# Substitutions in a nanobody against a Cardiobacterium DUF4878 domain-containing protein

Target, a DUF4878 domain-containing protein from Cardiobacterium: MKKHLFPLIAALAFPLAHAADSALDAARLFFEAVRDQQGAAAVAQLAIPADQRDAFQKMIDNGDITRIFAEHGGIERFSIDETGVKDTQHQLVRVTVHSKDGNSAPFGDILIIHTDDRGWLVDARSF

Starting nanobody, numbered sequentially along the chain: DVQLVESGGGLVQPGGSLRLSCAASESSFILLRIAWYRQGPGEQRELVAVITSDGLAIYADSVKGRFTISRDNAKNMVYLLMSNLRPEDTAVYYCNRGSDEPWGQGTQVTVSS

This is the structural model for those sequences.
């Protein structure tokens, strides 16, 4: 009876684990994970030295980033725009935070890199 | 706390060259990722070039082949070498980490015959 559920769960999980296909998608996935305080999902979209990974994940899980926007009711969404500064393996994208009270503010220009094995990732050198 | 200070601007004829400098106001502050921006008269501030702490340089198409961003880690300086300058390069130039709220005063570059 319970064995009937495991094949379905495995099939549903596989397609959602792959890396982003574009720099804009990589930024979107990363910043949505930050908004939602999902540190593991955020670091999965991040190019970062292995010895810094746990600290970064905890910073996101603890709300250290999202607390900055609490005075505006929290983060509603991000908008991600091209800056035109790019080459075949690197792009700078402009990230704007849109808060639940209607406030909008620049988050910054974020470096996105293309890796051979993981696709487009946010680069920790952005921070 | 720490401010980034731009210098090296001036008046130059078309085809000329200038080198801009970016320094931290405190020498103990290490410049990591640094970007140059510019804002022309009546225009929005635009990203021009970026250099990472390990020296990766990335440029806007409008300046590729004419501008070179570089860094000297021993002096904790970032530079923008501008060559073959055109009237449309006239702007106030700023260096920034790309997320800092206070912008410096910038350095004026004027390209005029």
């Amino acid at each position: 009876m319970k064995k009937h559920l495991f094949p379905l769960i495995a099939a549903l999980a596989f397609p959602l684990a792959h890396a982003a296909d574009s720099a804009l998608d990589a930024a979107r996935l990363f910043f949505e994970a930050v908004r939602d305080q999902q540190g593991a999902a955020a670091v999965a979209q991040l190019a970062i030295p292995a010895d810094q990974r746990d600290a970064f994940q905890k910073m996101i899980d603890n709300g250290d980033i999202t607390r900055i926007f609490a005075e505006h009711g929290g983060i509603e969404r991000f908008s991600i725009d091209e800056t035109g500064v790019k080459d075949t393996q690197h792009q700078l994208v402009r990230v704007t935070v849109h808060s639940k009270d209607g406030n909008s503010a620049p988050f910054g220009d974020i470096l996105i890199i293309h890796t051979d094995d993981r696709g487009w990732l946010v680069d920790a050198r952005s921070f | 706390d720490v401010q980034l200070v731009e210098s090296g601007g001036g008046l130059v004829q078309p085809g000329g060259s200038l080198r801009l400098s970016c320094a931290a106001s405190e020498s103990s502050f290490i410049l990591l990722r640094i970007a140059w921006y510019r804002q022309g008269p009546g225009e929005q501030r635009e990203l021009v070039a970026v250099i990472t702490s390990d020296g990766l340089a990335i440029y806007a198409d409008s300046v590729k082949g004419r501008f070179t961003i570089s860094r000297d880690n021993a002096k904790n300086m970032v530079y923008l070498l501008m060559s073959n300058l055109r009237p449309e390069d006239t702007a106030v130039y700023y260096c920034n980490r790309g997320s800092d709220e206070p912008w410096g005063q910038g350095t004026q570059v004027t390209v005029s015959s």

Every structure and outcome described here is a computed prediction, and none comes from a binding experiment.

## 1. What does Y59I do to the starting design?

Predicted binding is much weaker, so Y59 stays. This CDR2 tyrosine only grazes the target's G84, V85 and K86, yet with isoleucine in its place the nanobody cannot be positioned reliably. Such faint contacts do not explain so large a loss.

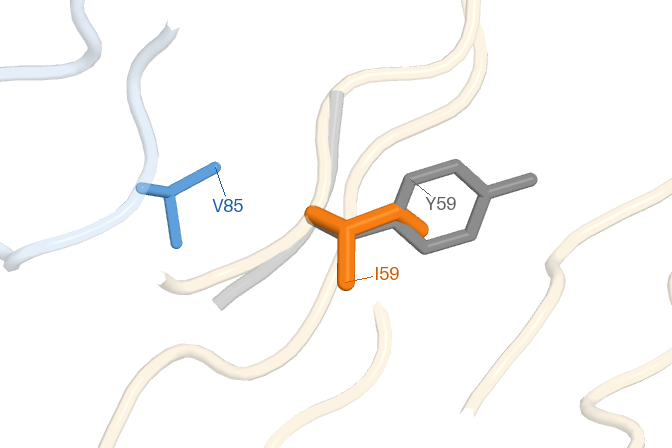
Y59I beside the target's V85, with the old side chain in gray, the new one in orange and the target in blue. Each close-up shows one of several predicted models, with close polar atoms joined by dashes; a bond that most other predictions lack is treated as absent in the text.

## 2. How does T52S + D54T + L56R fare in CDR2?

It underperforms badly in silico and is dropped. In the starting design, T52 lies near the target's L111 and R125, D54 forms a salt bridge with that arginine, and L56 rests against the target's H90. The variant has no dependable binding pose. Removing a negative charge and adding a positive one near R125 may be unfavorable, but the trial does not separate the three substitutions.

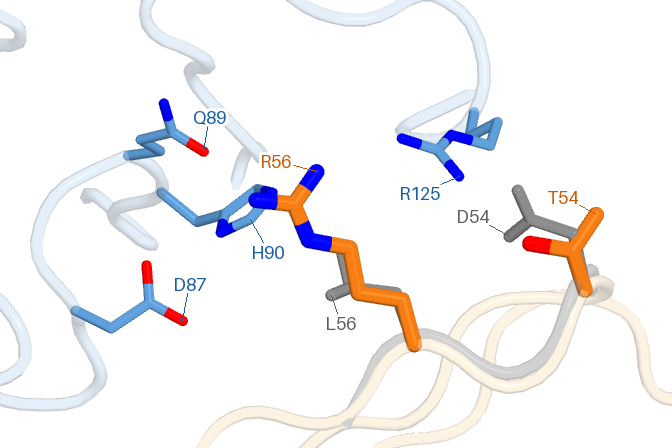
D54T and L56R laid onto the earlier design's pose, with the target's D87, Q89, H90 and R125.

## 3. What follows from V50D + L56Y + E101Y?

The predicted effect is negative, and the starting design stands. In CDR2, D50 sits against the target's L92 as valine did, while Y56 keeps the contact with the target's H90 and also packs against and hydrogen-bonds to its D87. In CDR3, E101 brushes the target's P106, whereas Y101 has no lasting partner. The framework's Y37 gains packing against the target's D109.

Added contacts do not guarantee a better design. One possible cost here is placing a charged aspartate against a hydrophobic leucine.

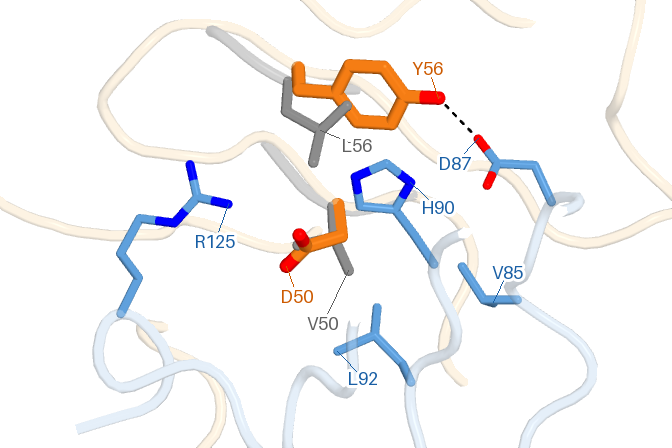
L56Y and V50D among the target's V85, D87, H90, L92 and R125.

## 4. What happens with L56F alone?

The variant is predicted to bind much more weakly, so leucine stays. L56 in CDR2 lies against the target's H90, while F56 leaves the nanobody without a credible placement. A rigid ring may fit this spot poorly, but size is an incomplete explanation, since the tyrosine variant of trial 3 keeps a pose.

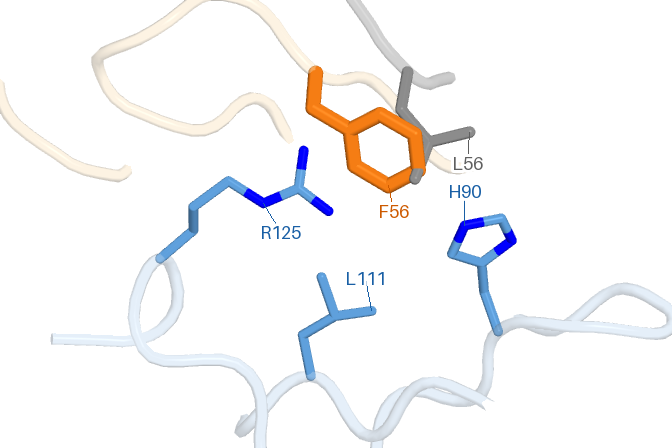
L56F with the target's H90, L111 and R125.

## 5. How does L56I + I58L + G98Q compare?

It is expected to be a weaker binder than the starting design and is set aside. In CDR2, I56 still meets the target's H90, and L58 keeps isoleucine's contacts with the target's V85, K86 and H90 while adding D87. In CDR3, the backbone hydrogen bond between G98 and the target's D109 gives way to a bond from Q98 to the backbone of the target's S126. Losing that pairing with a target strand may matter, as may the altered branching in CDR2.

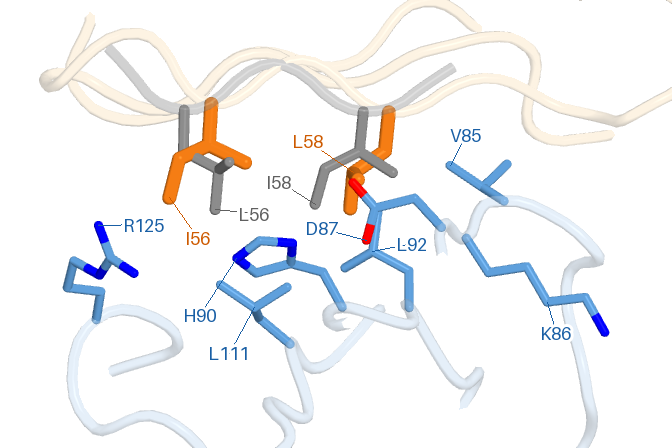
I58L and L56I near the target's V85, K86, D87, H90 and L92.

## 6. What is the effect of R33N + T52E + G98W?

The predicted effect is strongly negative, and none of the three is kept. Beforehand, R33 in CDR1 and G98 in CDR3 both hydrogen-bond to the backbone of the target's D109, and T52 in CDR2 skims its L111 and R125. Afterward, no trustworthy complex emerges. Bulky tryptophan could crowd the strand around D109, but with all three loops altered the cause is open.

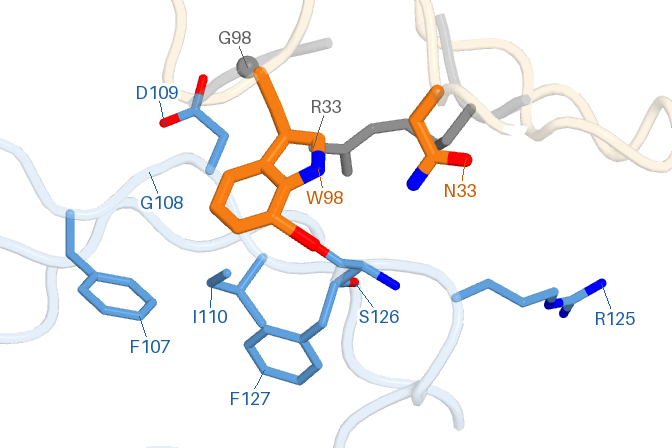
G98W and R33N beside the target's F107 to I110 and R125 to F127.

## 7. Where does D54Y + L56I + G98K lead?

Predicted binding is far weaker, so the starting design remains the best design so far. The original residues supply the salt bridge to the target's R125, the packing against its H90 and a backbone bond to its D109. The variant's placement is too uncertain to assign contacts. Tyrosine cannot replace the charge of D54, a plausible cause that this trial does not isolate.

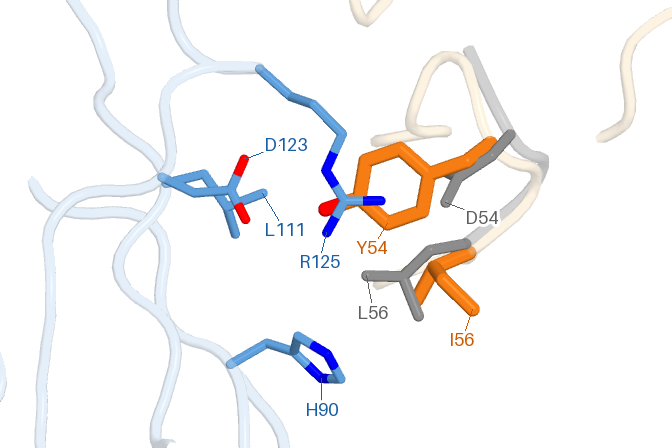
D54Y and L56I laid onto the earlier design's pose, with the target's H90, L111, D123 and R125.

## 8. What does L56E do in CDR2?

It underperforms by a wide margin in silico and is discarded. Leucine gives the target's H90 a nonpolar surface to lean on, and with glutamate no reliable pose is found. A carboxylate is costly to remove from water, and a histidine, often uncharged, may offer little in return.

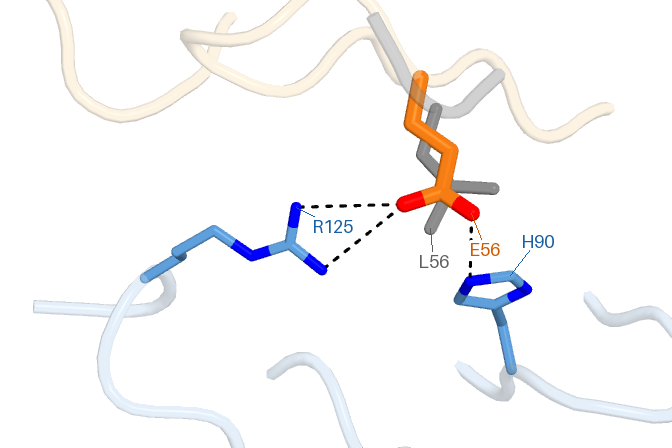
L56E next to the target's H90 and R125.

## 9. How does the design respond to V50R?

It is expected to be a much weaker binder, and valine is retained. V50 in CDR2 makes a hydrophobic contact with the target's L92, whereas the arginine variant settles into no convincing pose. Arginine's length may matter as well as its charge, since the short aspartate of trial 3 still packs there.

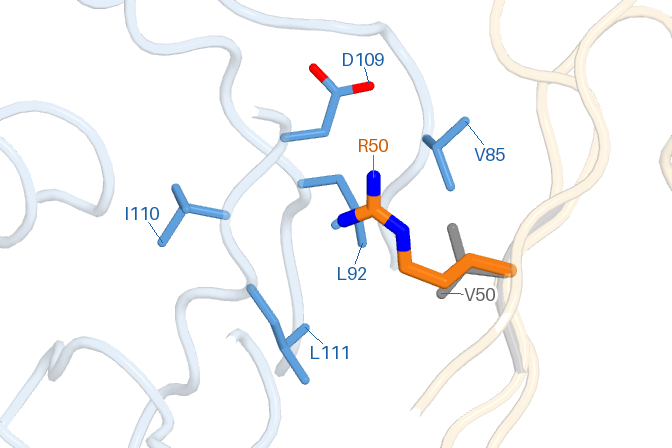
V50R laid onto the earlier design's pose, with the target's V85, L92, D109, I110 and L111.

## 10. What does G98R do in CDR3?

The variant is predicted to bind more tightly and becomes the best design so far. R98 keeps glycine's backbone hydrogen bond with the target's D109. It also lies along the target's F107, G108 and D109 and hydrogen-bonds to the backbone of its F107 and S126. Arginine offers a long stem for packing and a tip suited to backbone oxygens, so the gain probably comes from adding these contacts while preserving the original bond.

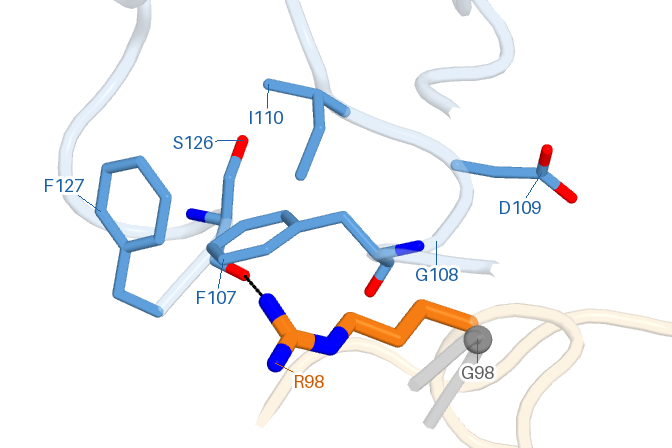
G98R with the target's F107, G108, D109, I110, S126 and F127.

## 11. With R98 in place, what does I58L do?

Predicted binding is weaker, so I58 stays. This CDR2 isoleucine touches the target's V85, K86, H90 and L92, while leucine reaches only D87 and H90. Branching close to the backbone may suit this patch better. Lost contacts may not be the whole story, because L58 does reach V85 and K86 in trial 5.

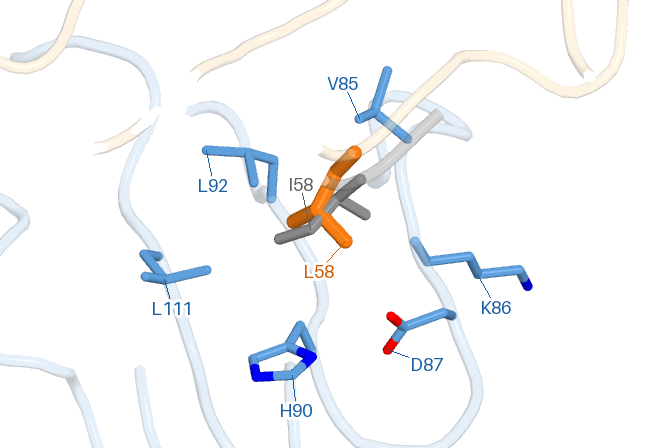
I58L among the target's V85, K86, D87, H90, L92 and L111.

## 12. How does R33M fare in CDR1?

It outperforms the best design so far in silico, and M33 is carried forward with R98. Arginine's hydrogen bond to the backbone of the target's D109 is replaced by methionine packing against the target's S126. A flexible, uncharged side chain may be easier to bury here, particularly now that R98 brings a positive charge to the same strand.

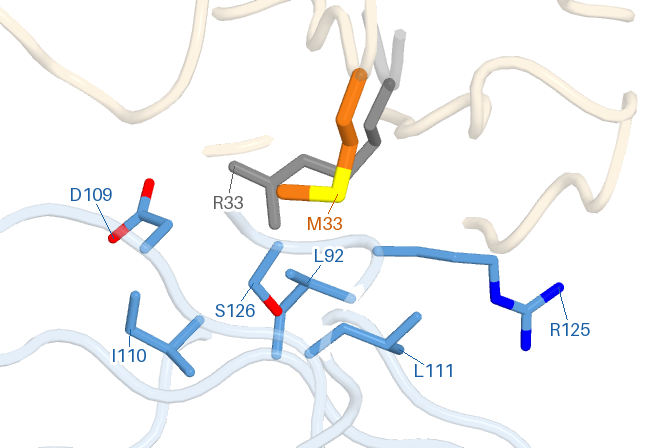
R33M near the target's L92, D109, I110, L111, R125 and S126.

## 13. What comes of Y59K?

Predicted binding is essentially unchanged, and the substitution is not adopted. Tyrosine at this CDR2 position lightly touches the target's G84, V85 and K86, and lysine does likewise with V85 and K86. The aromatic ring seems dispensable in this design, so the loss in trial 1 may reflect isoleucine's shape or the different background.

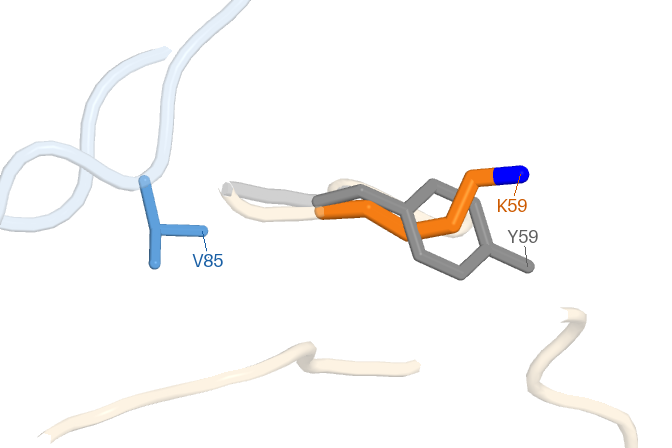
Y59K beside the target's V85.

## 14. What does D54S do on its own?

The variant is predicted to bind far more weakly, so D54 is kept. Serine in CDR2 still hydrogen-bonds to the target's R125, but the salt bridge is gone, and the binder's M33 shifts from the target's S126 to its L92. A neutral hydrogen bond appears to be a poor replacement for the charge pair, which also fits trials 2 and 7.

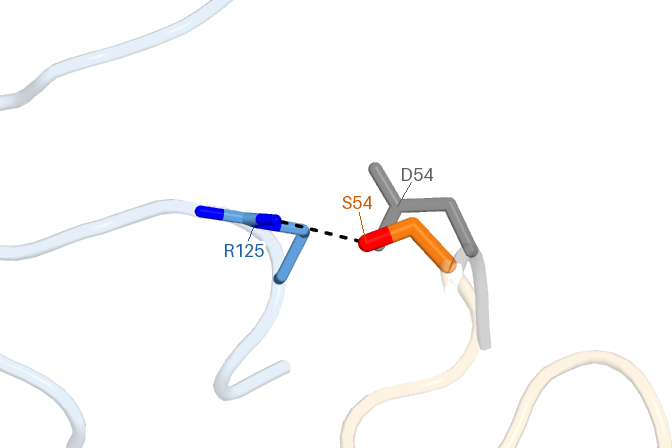
D54S with the target's R125.

## 15. How does M33H + V50I + R98K compare?

It underperforms heavily in silico, leaving the best design so far as it is. H33 trades methionine's contact with the target's S126 for packing against its R125 and a hydrogen bond to that residue's backbone, while the binder's T52 loses its packing there. I50 meets the target's L92 as valine did. K98 still touches the target's G108 but loses arginine's packing and backbone bond with D109. That looser hold on the strand may contribute, though no single substitution can be blamed.

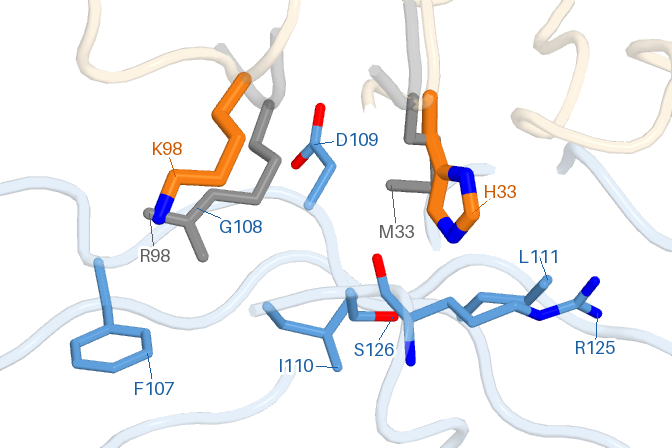
R98K and M33H with the target's F107 to L111, R125 and S126.

## 16. What is the effect of I58V + S99G + D100L?

The predicted effect is positive, and all three are kept. In CDR2, V58 holds isoleucine's contacts with the target's V85, K86 and H90 and also reaches L92. In CDR3, S99 skirts the target's R94, P106 and D109, and G99 only brushes D109. Where D100 hardly meets the target's F107, L100 lies against P106, F107 and G108. The binder's R98 moves its packing from the target's G108 and D109 to I110.

Leucine plausibly suits the nonpolar proline and phenylalanine, and glycine may let the loop adjust, but their separate contributions are unknown.

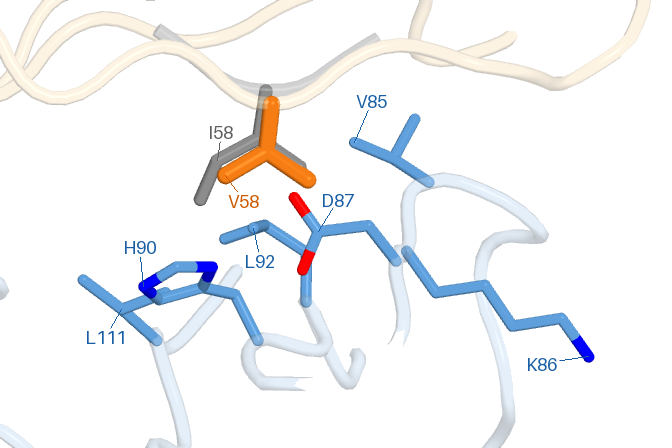
I58V among the target's V85, K86, D87, H90, L92 and L111.

## What does this target want from a binder?

The best design overall carries R33M + I58V + G98R + S99G + D100L. It is predicted to bind much more tightly than the starting design, and its interface is modelled with confidence.

Final sequence: DVQLVESGGGLVQPGGSLRLSCAASESSFILLMIAWYRQGPGEQRELVAVITSDGLAVYADSVKGRFTISRDNAKNMVYLLMSNLRPEDTAVYYCNRRGLEPWGQGTQVTVSS

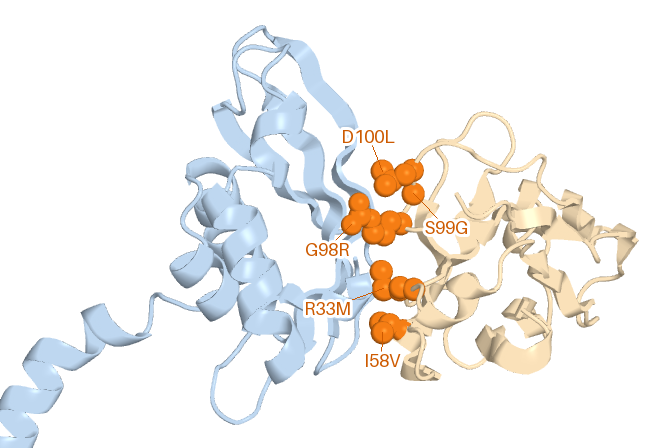
The whole final complex, with the target in pale blue, the binder in pale orange and the side chains that differ from the start as orange spheres.

The predictions favor a negative charge at binder position 54, opposite the target's R125, and an uncharged, flexible methionine at 33, against its L111 and S126. Along the target's strand from P106 to I110, they favor arginine at 98, hydrogen-bonded to the backbone of F107 and D109. Leucine at 100 covers the same strand, though it is supported only in combination with V58 and G99.

They also favor aliphatic side chains at binder positions 50, 56 and 58 over the target's V85, H90 and L92: valine at 50, leucine at 56, and isoleucine or valine at 58. The framework contributes too, although no trial varies it. Its Y37 bonds to the target's D109, L47 rests on the target's T83, V85 and L92, and K64 bonds to the backbone of the target's K86.

The predictions argue against removing the charge at 54, and against arginine at 50, phenylalanine or glutamate at 56, leucine at 58 and isoleucine at 59. Changes that break the backbone bond between position 98 and the target's D109 also appear best avoided.